Nanobody mutants against yeast AIM33

The target is the FAD-binding FR-type domain of AIM33, an uncharacterized oxidoreductase from Saccharomyces cerevisiae.

Target sequence: NKWVALPLSKKTRISRNTSLYCFKLKYPFERLHIPMGYHLAVRVTINGERLVRYYTPVNVPNTEGHLELVVKTYKHGVVSKYFDKLKIRQYVEFKGPLGELEYD

Starting nanobody, numbered sequentially along the chain: EVQLVESGGGLVQPGGSLTLSCAASGFAFSFVGMAWYRQAPGKKRELVAGITFEGKTEYMDSVKGRFTISRDNAKNSVYLQMNSLRAEDTAVYYCATDLLTSDADLDDPENLNLWGQGTLVTVSS

Predicted structure:
Amino acid sequence: NKWVALPLSKKTRISRNTSLYCFKLKYPFERLHIPMGYHLAVRVTINGERLVRYYTPVNVPNTEGHLELVVKTYKHGVVSKYFDKLKIRQYVEFKGPLGELEYD
Amino acid sequence: EVQLVESGGGLVQPGGSLTLSCAASGFAFSFVGMAWYRQAPGKKRELVAGITFEGKTEYMDSVKGRFTISRDNAKNSVYLQMNSLRAEDTAVYYCATDLLTSDADLDDPENLNLWGQGTLVTVSS
């Protein structure tokens, strides 16, 4: 239950308001095992304030080295608007209240 | 199974009360916002009430003061207490959420990707 800072490695637009965000895990062979119904906590700092929202990763079971999120930018969203402005190599903090990052 | 199941609908006289329930299963209920929508015949679905994962509530103007949304995370349930019912409240009521994030605006039905089957509320004059 620790916050882990991960860098954005890829941002791919899917539609007008939705993008796929890939964050690089600490180890390239690391796999993220999050079953259906589990969430990750995502923490960002905006105007000096730490804000948390929950997201379900879209990783397929054999994805290695990356944490993948599909994020729609919402009109009154907090974390989604922060993600929309993210640049490659910027860090975001994650915590798995429902799971740990795992190795195979 | 990932699902939302509404109950508590029925026939009620104007001025009466009903409590709707929505039971969630198969996902982490306490981490997402929940919404009640309704759809009257020939009309588009409209937000009735929403409640965030933190418990912050919002209501459509016509139900403020009459309806109360609440959630019980221990029972994975969201409720809509409907008082002072009127004929125009007649509709199928749906509960809905976004399974993927707690950041979605609840007042836009296109943000919501899990819906229940609905429960019919009829207010007869």

Every structure and binding outcome here is a computed prediction, with nothing measured in an experiment.

Problem: What does the replacement D103R do in the nanobody's CDR3 loop?

Solution: The modelled interaction gets much weaker. D103 forms a salt bridge with target R53 and hydrogen bonds to the backbone of target V78, V79 and S80, whereas the mutant has no reliable pose. A long, positive arginine probably cannot use a site suited to a small carboxylate.

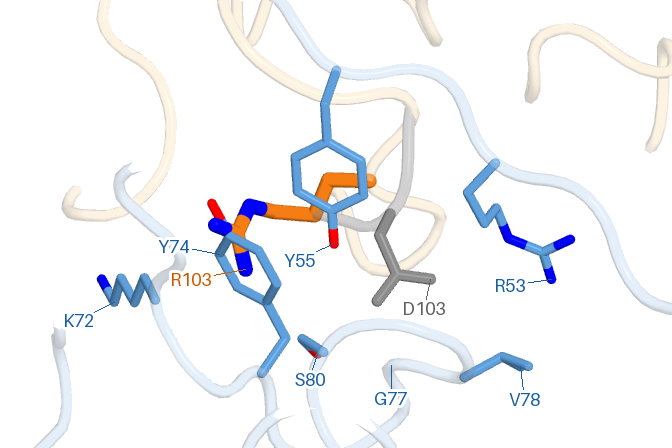
D103R is overlaid on the earlier design's pose near target R53, V78 and S80, with the old side chain gray, the new one orange and target residues blue. These views use one predicted model apiece and draw its polar contacts as dashes; the description keeps to bonds found in a majority of the models.

Problem: What happens with F53P in CDR2 and D105N in CDR3?

Solution: Predicted binding weakens sharply, and the nanobody's placement becomes uncertain. F53 ordinarily rests against target R53 and Y54, while D105 hydrogen-bonds to the backbone of target K75 and H76. Losing the ring, the charge or both could be responsible.

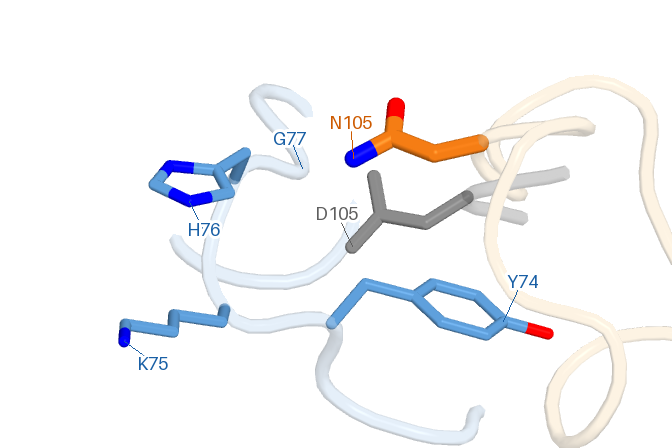
D105N is shown beside target K75 and H76.

Problem: How does D103V fare?

Solution: It gives a far weaker modelled interaction, with no dependable pose. Valine is compact but cannot reproduce aspartate's salt bridge or side-chain hydrogen bonds, suggesting that small size is not enough here.

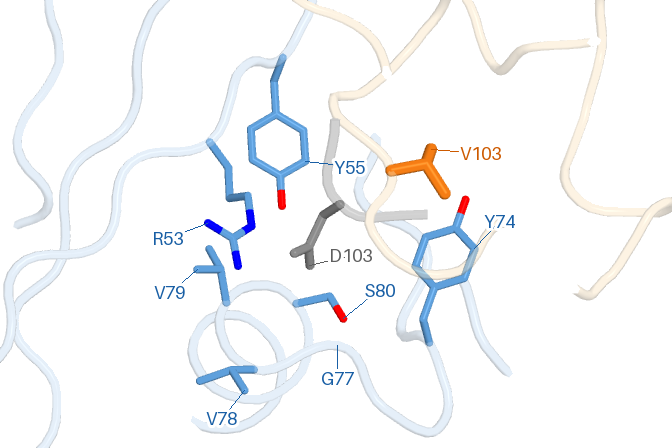
D103V appears among target R53, V78, V79 and S80.

Problem: What follows from E54A in CDR2 with A104S in CDR3?

Solution: The modelled interaction gets stronger, and this mutant becomes the running best. Nanobody position 54 has no persistent contact either way, and S104 lies against target Y74 just as alanine does. Elsewhere, A28 gains contact with target G99, and F31 with target L98 and G99. The local contacts do not explain the gain, and neither replacement can be credited alone.

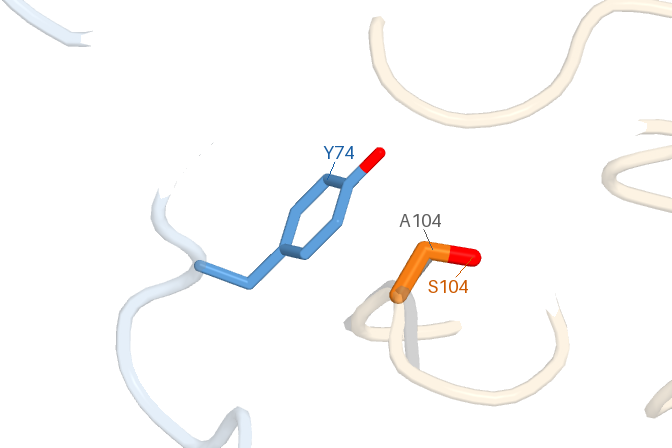
A104S is drawn with target Y74.

Problem: What comes of adding A28N and F31Y in CDR1?

Solution: Predicted binding becomes much stronger, and both replacements carry forward. N28 keeps the backbone hydrogen bond to target G37 and packs against target Y38 instead of G99. Y31 stays on target Y54, exchanging L98 and G99 for H39. Nanobody F27 and L100 also gain contacts with target G37 and M36 respectively, and D105 adds a hydrogen bond to target H76. Together, the two larger, more polar side chains may seat CDR1 better on this aromatic patch.

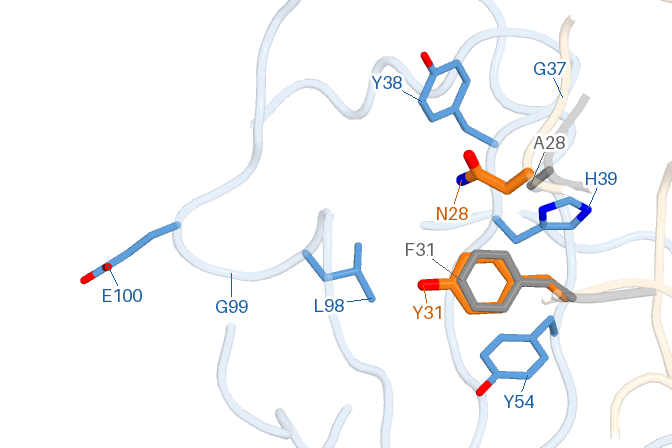
A28N and F31Y are shown with target G37, Y38, H39 and Y54.

Problem: How does L99E in CDR3 compare with the running best?

Solution: Its modelled interaction is much weaker. L99 lies against target M36 and makes a backbone hydrogen bond to target H39, but glutamate only grazes target H39 and T56. Packing by nanobody F27, N28 and L100 also suffers, despite new hydrogen bonds elsewhere. A charge probably fits poorly beside the nonpolar methionine.

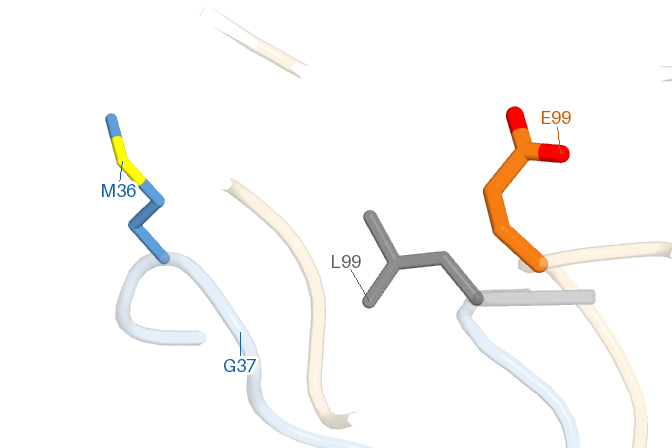
L99E appears next to target M36 and G37.

Problem: What is the effect of F53S?

Solution: Predicted binding drops steeply. Phenylalanine covers target R53 and Y54, while serine hardly reaches the latter, and nanobody D103 loses a hydrogen bond to target Y55. This lone replacement suggests that the broad ring supplies packing a small polar group cannot.

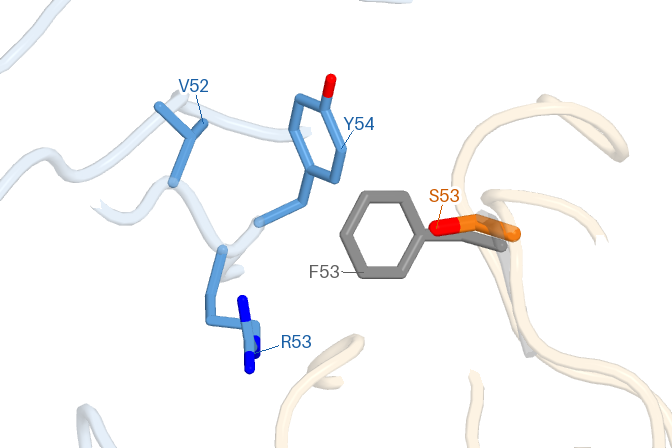
F53S is shown facing target V52, R53 and Y54.

Problem: What do S102F and S104I do together in CDR3?

Solution: They greatly weaken the modelled interaction and leave no trustworthy pose. S102 normally pairs with the backbone of target Y54, and S104 sits against target Y74. Bulky side chains may crowd this close approach, though either could be to blame.

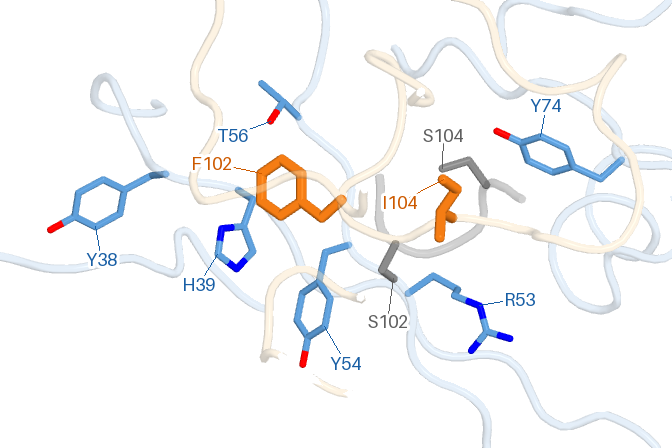
S102F and S104I are drawn near target R53, Y54 and Y74.

Problem: What about T101F with S102D in the same loop?

Solution: The modelled interaction gets far weaker, with no clear binding arrangement. T101 hydrogen-bonds to the backbone of target Y54 and nestles against target Y55 and Y74. Phenylalanine removes its hydroxyl and adds bulk, while aspartate adds a charge next door. Either might disturb the pairing with the target strand.

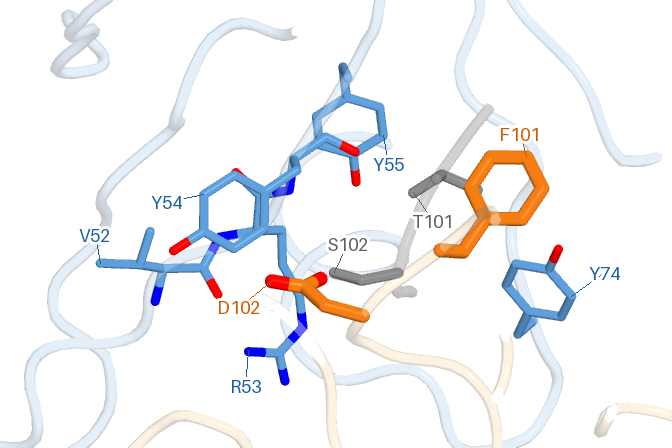
T101F and S102D appear alongside target R53, Y54, Y55 and Y74.

Problem: How does F53P combine with S102D?

Solution: Predicted binding is weaker. P53 merely brushes target Y54, giving up the ring's packing, but D102 preserves the hydrogen bonds to that residue and adds contact with target R53. Since aspartate can occupy this position in a bound pose, T101F looks the likelier cause of the previous mutant's larger loss, although it is not tested alone.

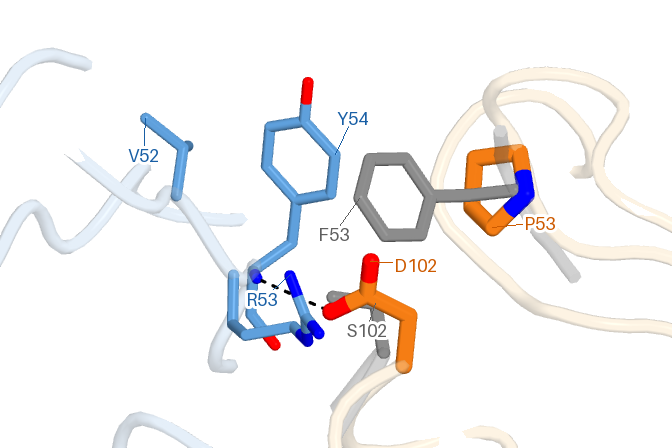
F53P and S102D are shown with target V52, R53 and Y54.

Problem: What results from N28D and D103S?

Solution: A much weaker modelled interaction results, and the pose is unresolved. Serine lacks the charge and reach that D103 uses to link target R53, Y55 and the V78 to S80 backbone. That fits the other replacements of D103, but the new charge near target G37 and Y38 may contribute.

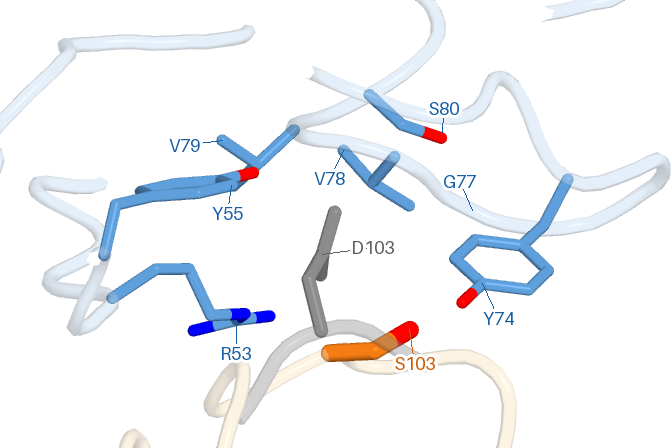
D103S is drawn among target R53, Y55, V78 and S80.

Problem: How does the nanobody respond to T101G and S104G?

Solution: Its predicted binding weakens greatly. G101 gives up threonine's hydrogen bond and packing, only skimming target Y54 and Y55, and G104 scarcely meets target Y74. Glycine offers these rings no side chain and may also loosen the loop.

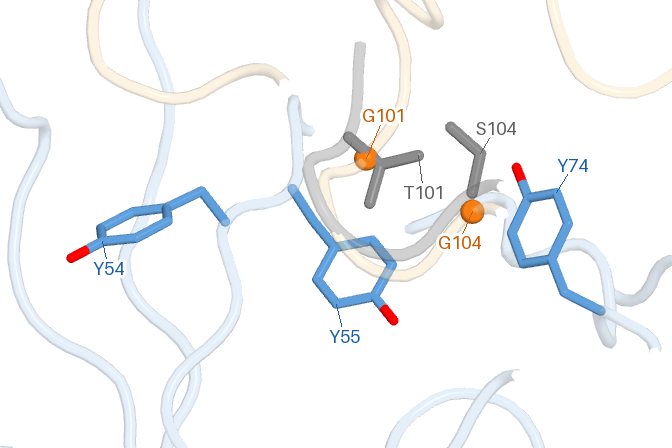
T101G and S104G appear with target Y54, Y55 and Y74.

Problem: What does N28Y change?

Solution: The modelled interaction becomes far weaker. Tyrosine touches target G99 but loses asparagine's backbone hydrogen bond to target G37 and its packing against target Y38. Alanine and asparagine both allow that bond, so the large ring probably displaces CDR1.

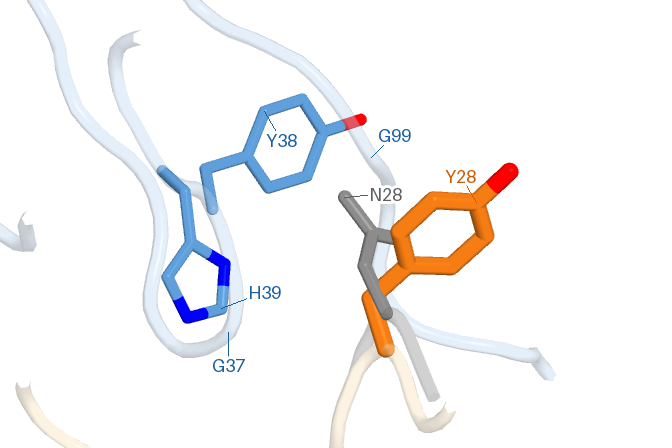
N28Y is shown near target G37, Y38 and G99.

Problem: Where does S30R in CDR1 lead?

Solution: The modelled interaction strengthens, making this the running best. S30 has no lasting contact, and arginine only lightly touches target E102, while nanobody N28 gains a hydrogen bond to the backbone of target L98. Attraction between opposite charges may help, but no salt bridge appears.

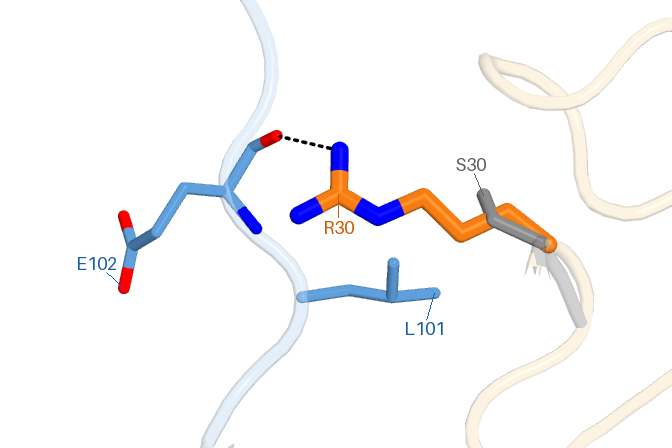
S30R is drawn beside target L101 and E102.

Problem: What happens when T101S accompanies D103I?

Solution: Predicted binding falls far below the running best, with no credible pose. Serine retains T101's hydroxyl but drops its methyl group, whereas isoleucine removes all of D103's side-chain polarity. The earlier D103V result makes the latter the more plausible cause.

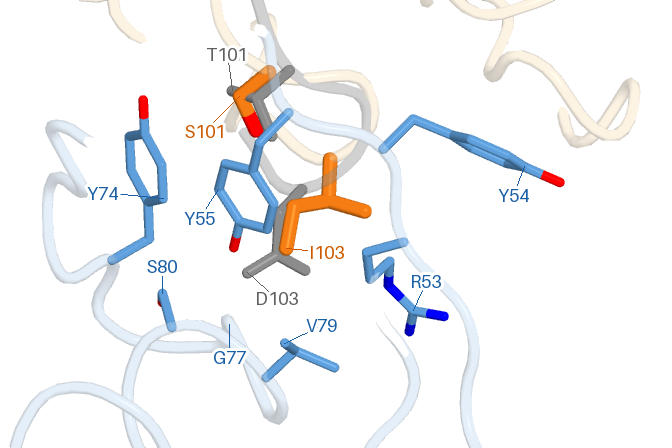
T101S and D103I appear among target R53, Y54, Y55 and S80.

Problem: How do V32Y in CDR1 and F53M in CDR2 fare?

Solution: The pair makes the modelled interaction much weaker and its geometry uncertain. V32 has only marginal contact with target H39, and tyrosine may not fit in its place. Methionine lacks the flat ring that F53 lays against target R53 and Y54. The two effects cannot be separated.

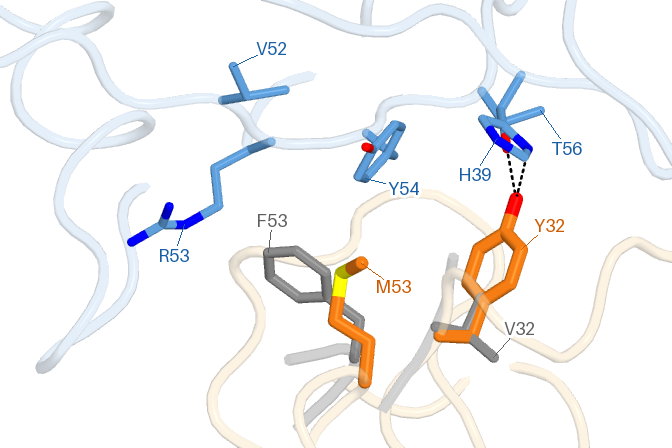
V32Y and F53M are shown with target H39, R53 and Y54.

Problem: What does D105W do?

Solution: It sharply weakens predicted binding, and no reliable pose emerges. D105 hydrogen-bonds to target H76 and to the backbone of target K75 and H76. Tryptophan cannot accept those bonds and is probably too bulky for this loop.

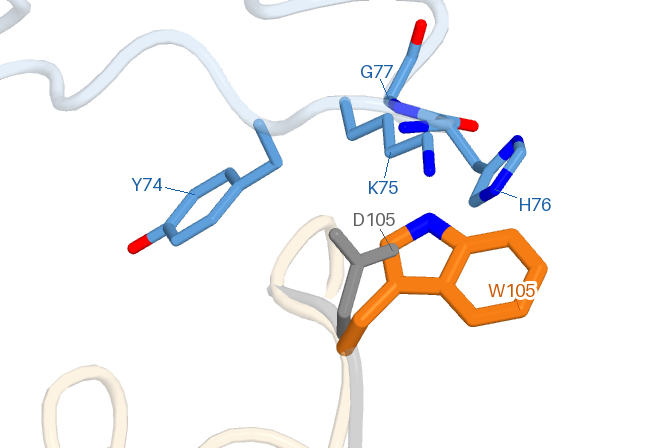
D105W is drawn against target Y74, K75, H76 and G77.

The best design overall carries A28N, S30R, F31Y, E54A and A104S. Its interface is confidently predicted, and its modelled interaction is much stronger than the starting nanobody's.

Final sequence: EVQLVESGGGLVQPGGSLTLSCAASGFNFRYVGMAWYRQAPGKKRELVAGITFAGKTEYMDSVKGRFTISRDNAKNSVYLQMNSLRAEDTAVYYCATDLLTSDSDLDDPENLNLWGQGTLVTVSS

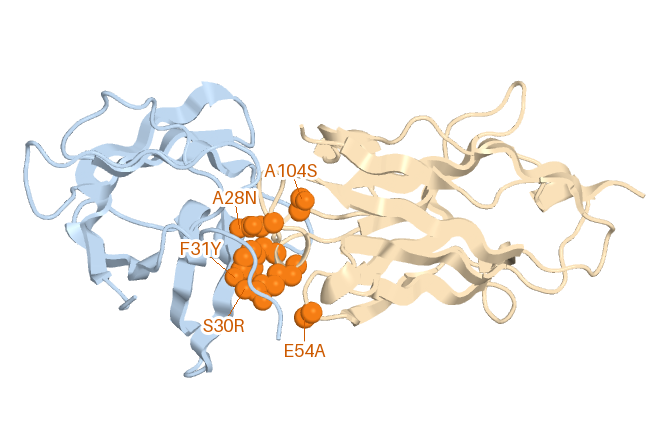
The final complex shows the target in pale blue and the nanobody in pale orange, with side chains that differ from the start as orange spheres.

For this target, the predictions favor a CDR3 anchored by aspartates: D103 between target R53 and the V78 to S80 helix, and D105 at target K75 and H76. They favor nonpolar L99 and L100 against target M36, with the small hydroxyl-bearing T101, S102 and S104 along target Y54, Y55 and Y74. In CDR2 they prefer aromatic F53 over target R53 and Y54. In CDR1 they prefer compact N28 at target G37 together with aromatic Y31 at target H39 and Y54, plus positive R30 near target E102. On the nanobody, they argue against replacing either anchoring aspartate, putting a negative charge at 99, removing the ring at 53, placing a large ring at 28, or giving the 101 to 104 stretch bulky side chains or glycines.